The target is the sulfur carrier protein ThiS from Vibrio.

Target sequence: MLITVSVNGVTQQIKSQSTLTSLQHEFDLPTVGCVFAINDQIIPKGLWKTQQLCEGDQISLFQAIAGG

Starting minibinder sequence: GEEEEENERIAEAIKELLYEAVGEPVIEVTGDDIKVTVISENISIVIETLESLKENIKKQAKNSPLAIKLLEILEKILKEAEKKQ

The predicted pose of the binder on its target:
């Protein structure tokens, strides 16, 4: 079963039992040096592997990249 | 309250991000007014990392309520880090 979420405003279709960690793997998202929020709520890294995604979730990814 | 819990969640996420960069706890956040303590032997890396995160938040979500709150906390952490430089 697929659900629809957005990542930084870009719509994605993912499996209904996905987590932030599985999202990272599927879309080659950063696993270090970043901050995730779901629906304007920050999710600390210790919760990424257990935070299940739901239909309509708005996911924000902010990354720290040293240098230019 | 809920603002305090949000501040603590944001601080925890930033602490974990910095721990990945320098390998040790670099901030401690306590209380309603976010009392920030910065501890690092690599303070220039801490500052560089936080400046990069701040710039990326501004580019990506410059007027969202979450971005405003993140930037406020980052500014407090940066100010404390700069005292240690």

All structures and binding outcomes here are computed predictions, with none measured by experiment.

## Candidate 1

Is E12G+S52D+I57H expected to bind better than the starting design, worse, or equally well?

Prediction: Worse, so the starting design remains the current lead. Binder S52, on helix 2, touches target A64 and I65 and hydrogen-bonds to the I65 backbone; aspartate keeps none of this. G12 gives up target P44. H57 stays against target F62 and bonds to the target Q63 backbone, but binder N56 loses its own bond there. The losses plausibly outweigh the gains.

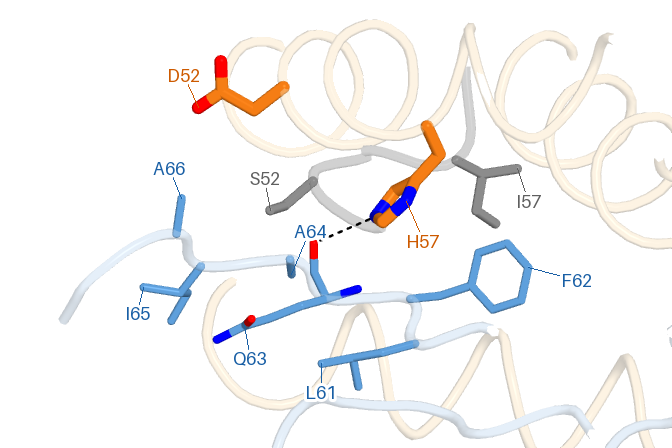
I57H and S52D near target F62, Q63, A64 and I65, with old side chains gray, new ones orange and target residues blue. Only one of the repeated predictions is pictured each time, with dashes for its possible hydrogen bonds; the text follows the consensus of the predictions, so the two can differ.

## Candidate 2

How does L17V+L70M affect the predicted favorability of binding?

Prediction: It goes up greatly, and this becomes the current lead. On helix 1, the smaller V17 keeps target G33 and C34 while letting go of target A64. On helix 3, M70 rests against target I42 and F62, as leucine does, and binder N56 now touches that phenylalanine too. A shorter side chain at 17 and a more flexible one at 70 may let the nonpolar surfaces settle together, though neither mutation can be credited alone.

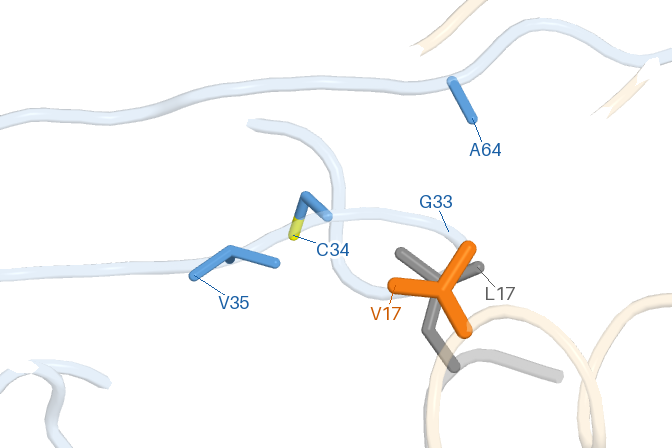
L17V beside target G33, C34, V35 and A64.

## Candidate 3

Would one anticipate A13I+N56H+Q60M to bind less well than the current lead?

Prediction: Yes, much weaker binding is anticipated. Binder I13 meets the same target residues as alanine, V35 and I42. H56 keeps the bond to the target Q63 backbone but leans on target I65 instead of F62 and Q63. M60 touches target N8 without glutamine's hydrogen bond. Binder I10 also loses target I42, so the added bulk may disturb the fit.

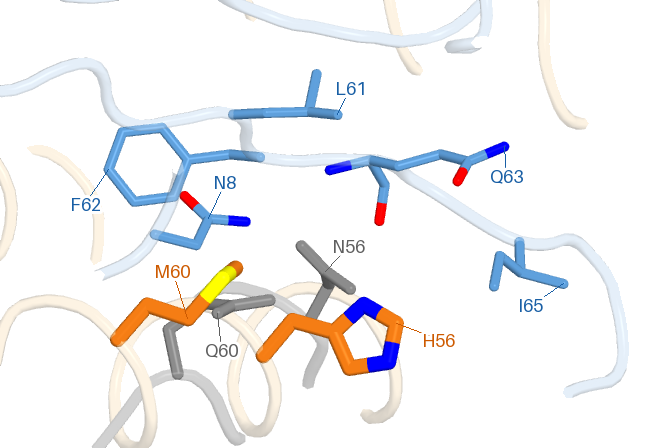
N56H and Q60M near target N8, F62, Q63 and I65.

## Candidate 4

With E6Q+E48A, would the modelled binder hold the target more firmly?

Prediction: No, about as firmly as before, and the lead is unchanged. Binder position 6 only grazes target D40, whether glutamate or glutamine, and A48 drops a faint contact with target G67. These two negative charges seem to matter little at the rim of the interface.

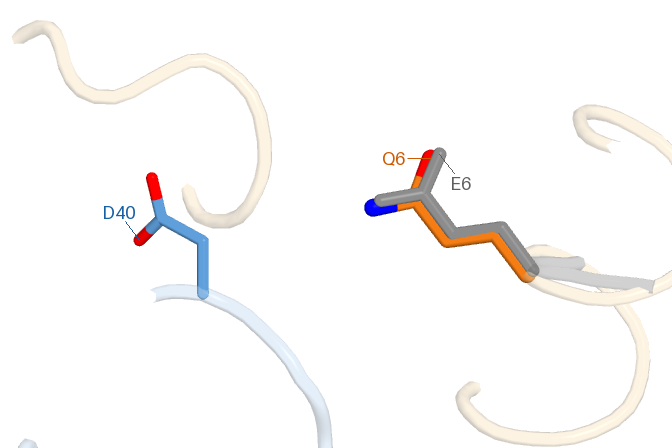
E6Q beside target D40.

## Candidate 5

Does predicted binding rise after L71I?

Prediction: No, it stays flat, and the mutation is not kept. Neither leucine nor isoleucine at this helix 3 position makes lasting contact with the target, which probably explains why the conservative swap is neutral.

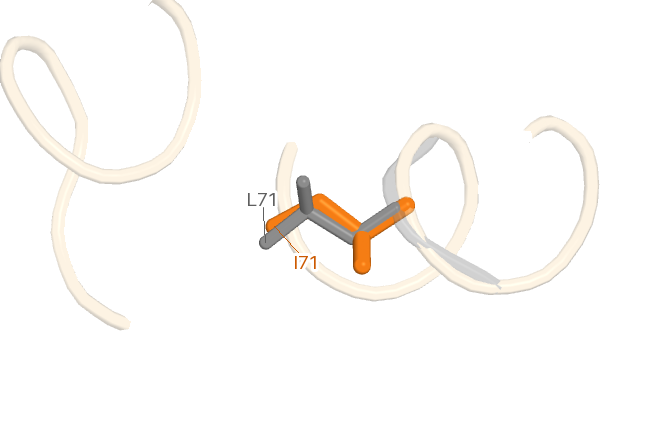
L71I, with no target residue near enough to be drawn.

## Candidate 6

Does V17K+L66F make a better, worse or equivalent predicted binder?

Prediction: A far worse one. In the current lead, V17 sits against target G33 and C34, and L66 against target D40 and I42. The candidate cannot be placed reliably on the target, so its contacts are unknown. Burying lysine's charge could be costly, as could fitting a rigid ring into leucine's space.

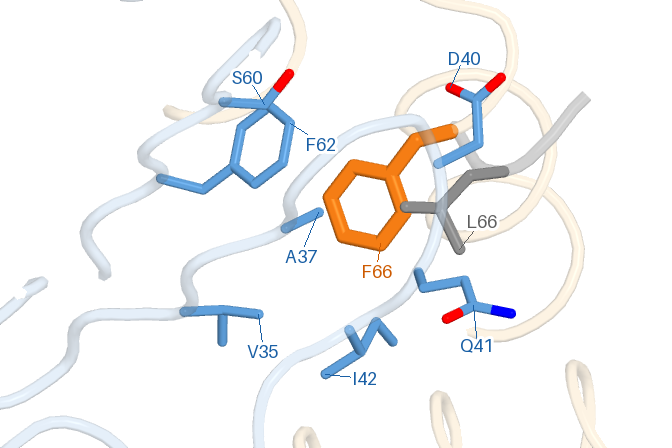
L66F near target A37, D40, I42 and F62.

## Candidate 7

What happens to the computed favorability of binding with S52D+L53W+M70E?

Prediction: It goes down sharply. The lead's S52 bonds to the target I65 backbone, its L53 lies along target F62, Q63 and A64, and its M70 covers target I42 and F62. No dependable bound arrangement emerges for the candidate. Two negative charges and a bulky tryptophan are probably a poor match for this largely nonpolar surface.

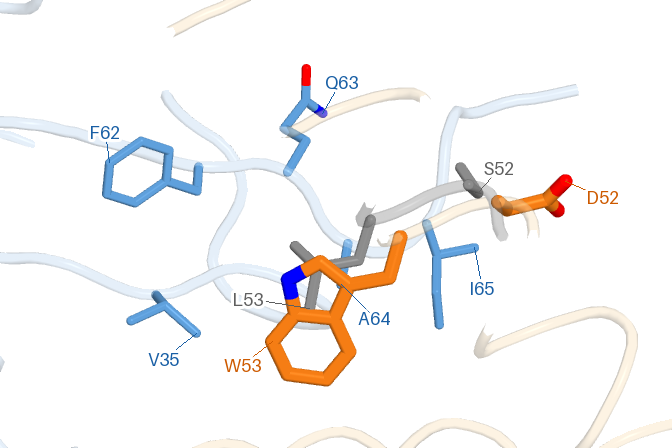
L53W and S52D near target F62, Q63, A64 and I65.

## Candidate 8

Should one expect weaker binding from E6R+K62E+M70Q than from the current lead?

Prediction: Yes, far weaker. In the lead, E6 only brushes target D40 and loop residue K62 has no stable target contact. Suspicion therefore falls on M70Q, which puts a polar amide where methionine meets target I42 and F62. However, the candidate's placement is uncertain, and the two charge reversals may contribute.

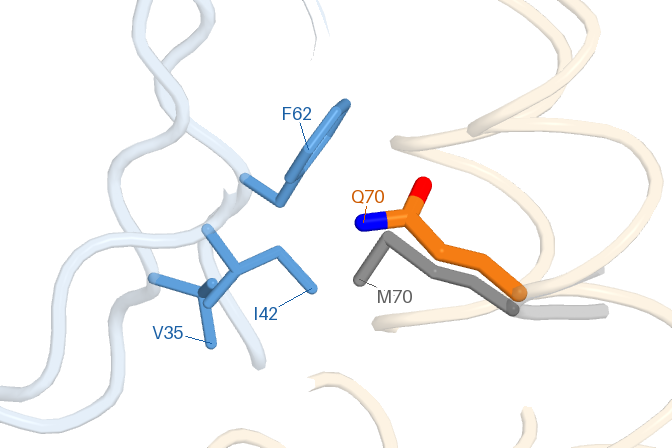
M70Q beside target V35, I42 and F62.

## Candidate 9

Would a binder carrying Q60W+M70F be expected to grip the target more firmly?

Prediction: No, much less firmly. Binder W60 spreads over target N8, S60 and F62 but lacks glutamine's hydrogen bond to N8. F70 adds target V35 to I42 and F62. Meanwhile, binder A13 loses target I42 and binder N56 loses target F62. The rings touch more residues themselves, yet may prop their neighbors away from the surface.

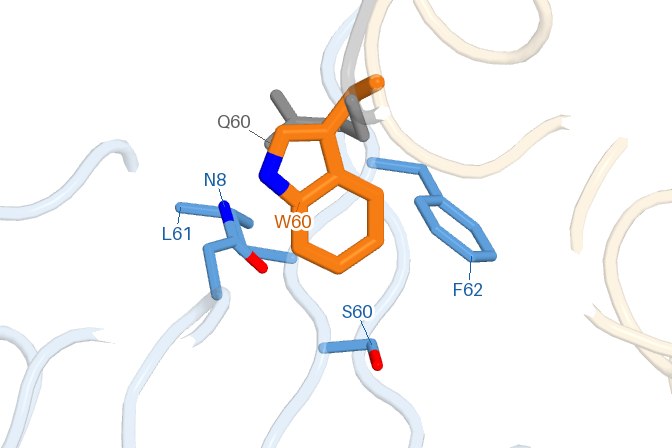
Q60W beside target N8, S60, L61 and F62.

## Candidate 10

Does modelled binding rise after L53M?

Prediction: No, it falls. Binder L53 contacts target F62, Q63 and A64, whereas methionine moves along to A64 and I65. The binder shifts too, gaining contacts around target A64 and I65 while its V17 loses target C34 and its N56 loses target F62. Both side chains are nonpolar, so this single mutation suggests that leucine's branched shape helps seat helix 2.

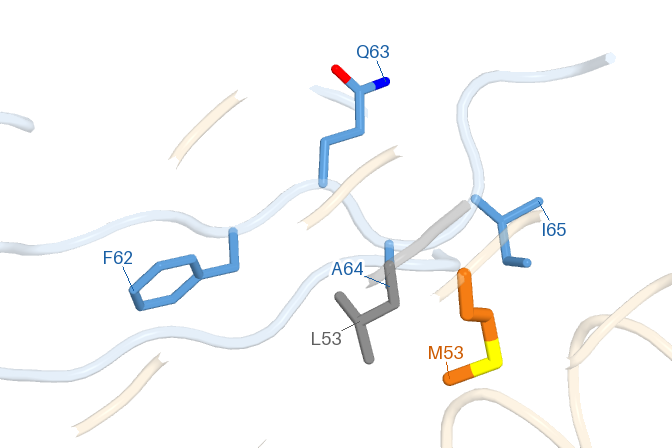
L53M beside target F62, Q63, A64 and I65.

## Candidate 11

Is I57Q+L66K predicted to be a better, worse or equivalent binder?

Prediction: Worse by a wide margin. In the current lead, I57 presses on target F62, and L66 on target D40 and I42. Lysine might seem a natural partner for that aspartate, but no trustworthy complex is obtained to show such a pairing. Removing two hydrophobic side chains from the interface is the likely cost.

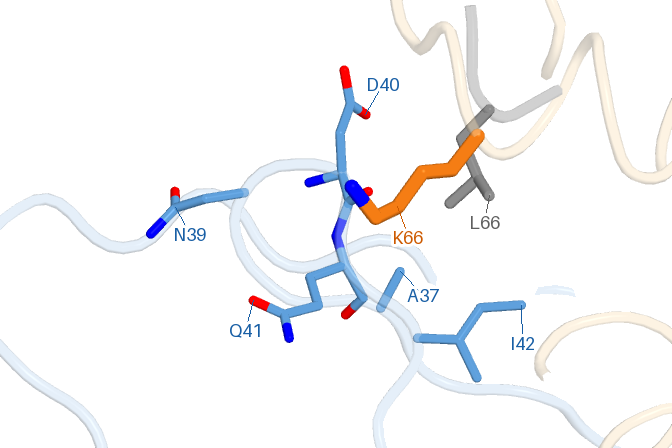
L66K, overlaid on the current lead's pose, near target D40, Q41 and I42.

## Candidate 12

How is the predicted favorability of binding affected by A13M+S52V+L53R?

Prediction: It drops steeply, and the binder's position on the target is unresolved. The lead's small A13 fits against target V35 and I42, where methionine may be cramped. V52 has no hydroxyl to offer the target I65 backbone, and R53 brings a charge to leucine's site beside target F62. Any of the three could be responsible.

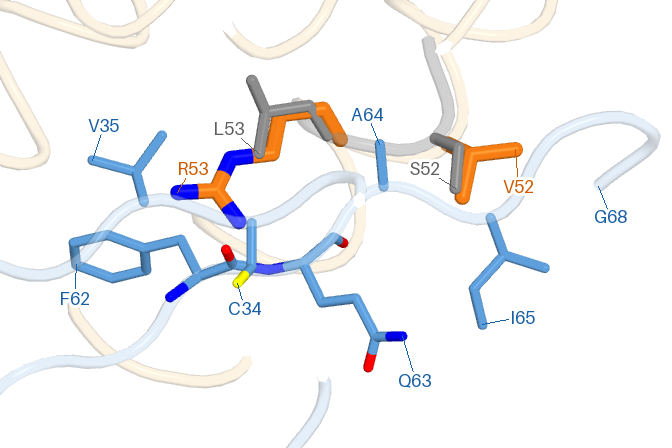
L53R and S52V, overlaid on the current lead's pose, near target F62, Q63, A64 and I65.

## Candidate 13

Would one anticipate E16N+N56S+Q60H to bind less well than the current lead?

Prediction: No, better binding is anticipated, and all three mutations join the lead. Binder N16 largely withdraws from target K45. The smaller S56 preserves the contact with target F62 and the bond to the target Q63 backbone. H60 stays on target F62 and rests against target N8 in place of a hydrogen bond. Binder S64 also gains a bond to target D40. Serine may leave room for the histidine one helical turn away, but their effects are not separated.

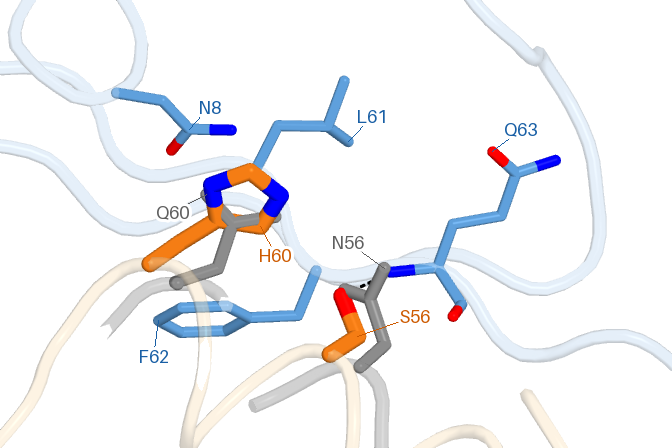
N56S and Q60H near target N8, L61, F62 and Q63.

## Candidate 14

With E48K, would the modelled binder hold on more firmly?

Prediction: Yes, more firmly, and this becomes the current lead. Binder E48 has no persistent target contact, while lysine reaches G67 in the target's C-terminal tail. Since alanine here is neutral alongside E6Q, the gain plausibly comes from lysine's reach or positive charge more than from removing glutamate. No salt bridge is seen for it.

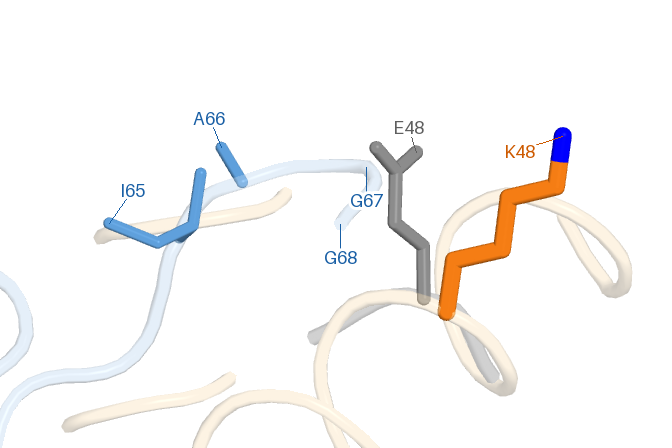
E48K beside target I65, A66, G67 and G68.

## Candidate 15

Does computed binding rise after L66P?

Prediction: No, it falls a long way. Proline still touches target D40 and I42, but the hydrogen bond from the binder's backbone at 66 to target D40 disappears, as does the one from binder S64. Proline has no backbone NH to donate, which probably undoes this anchor near the start of helix 3.

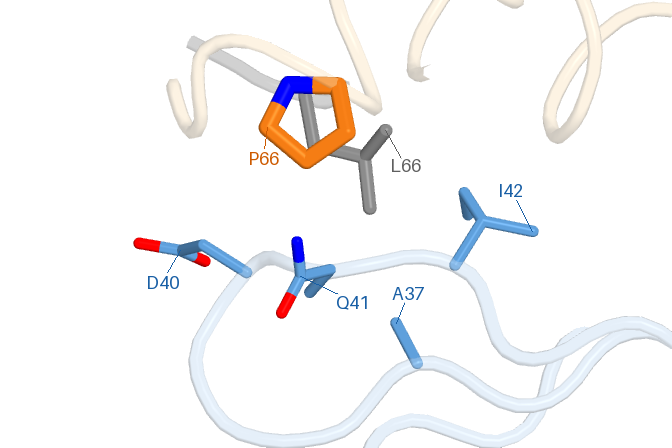
L66P beside target A37, D40, Q41 and I42.

## Candidate 16

Is the expected binding of E12H+P65K better, worse or equivalent?

Prediction: Equivalent, so the current lead stands. Binder position 12 has no sustained target contact with either side chain, and position 65 only skims target D40, even as lysine. Binder V17 picks up target V35 without evident benefit. Both mutations appear too peripheral to matter.

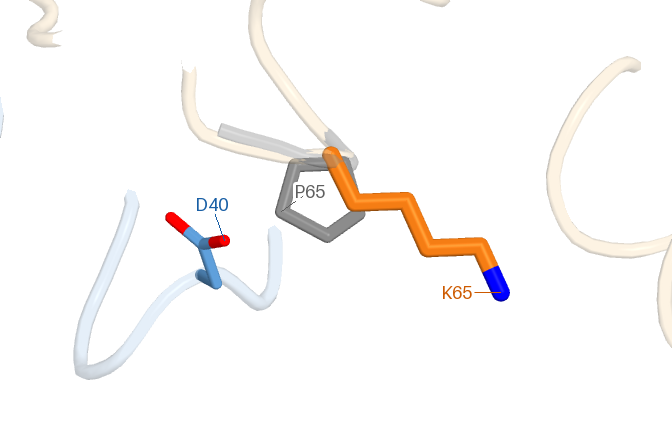
P65K beside target D40.

## Candidate 17

What does S56Y+S64D+L66I do to the predicted favorability of binding?

Prediction: It goes down, and the mutations are not kept. Binder Y56 touches target F62 and Q63 but loses serine's bond to the Q63 backbone. D64 trades the bond to target D40 for one to target S60, leaving two negative charges close together. I66 adds target A37 and F62, while binder H60 loses target N8 and F62. Repulsion and lost contacts probably outweigh the new packing.

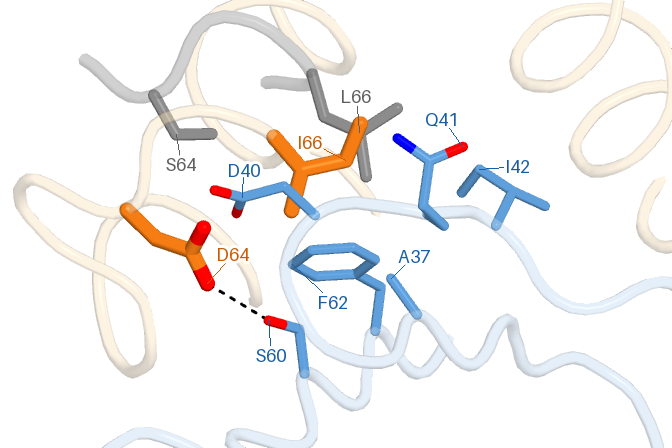
L66I and S64D near target A37, D40, I42, S60 and F62.

## What does ThiS want from a binder?

The best design overall is candidate 14, which carries E16N+L17V+E48K+N56S+Q60H+L70M. It is predicted to bind far better than the start, and its interface is modelled with confidence.

Final sequence: GEEEEENERIAEAIKNVLYEAVGEPVIEVTGDDIKVTVISENISIVIKTLESLKESIKKHAKNSPLAIKMLEILEKILKEAEKKQ

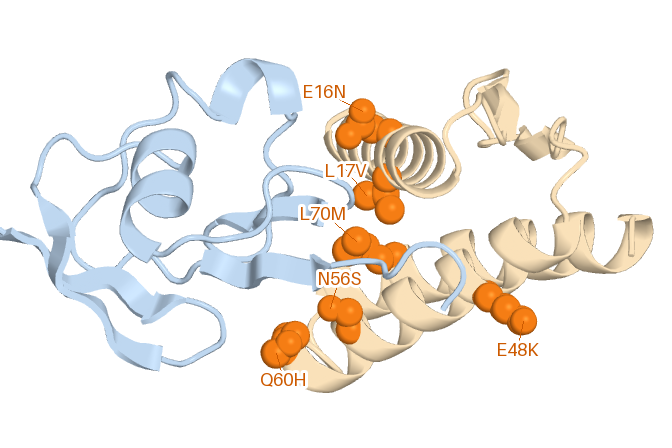
The whole final complex, with the target pale blue, the binder pale orange and side chains that differ from the start as orange spheres.

The predictions favor a nonpolar core of moderate size over target I42 and F62. Binder I10, A13 and L66 cover the isoleucine, L53, I57 and A61 surround the phenylalanine, and M70 spans both. Leucine is preferred to methionine at 53, and the largest gain comes from pairing M70 with a compact V17 against target G33 and C34.

Around that core, they favor small hydrogen-bonding side chains: binder S52, S56 and T49 reach the backbone of target I65, Q63 and G67, respectively. Binder S64 and the backbone of L66 hold target D40. At the edges, binder H60 meets target N8 and F62, binder K48 reaches the target's tail, and binder E20, never varied, forms a salt bridge with target K45.

The predictions argue against proline at binder position 66. They also disfavor charged or polar replacements in the core, large aromatic rings at 53, 56, 60, 66 and 70, and aspartate at 52 or 64, although that evidence comes from combined mutations. Overall, they favor side chains that preserve their neighbors' fit and the backbone hydrogen bonds over those that simply touch more of the target.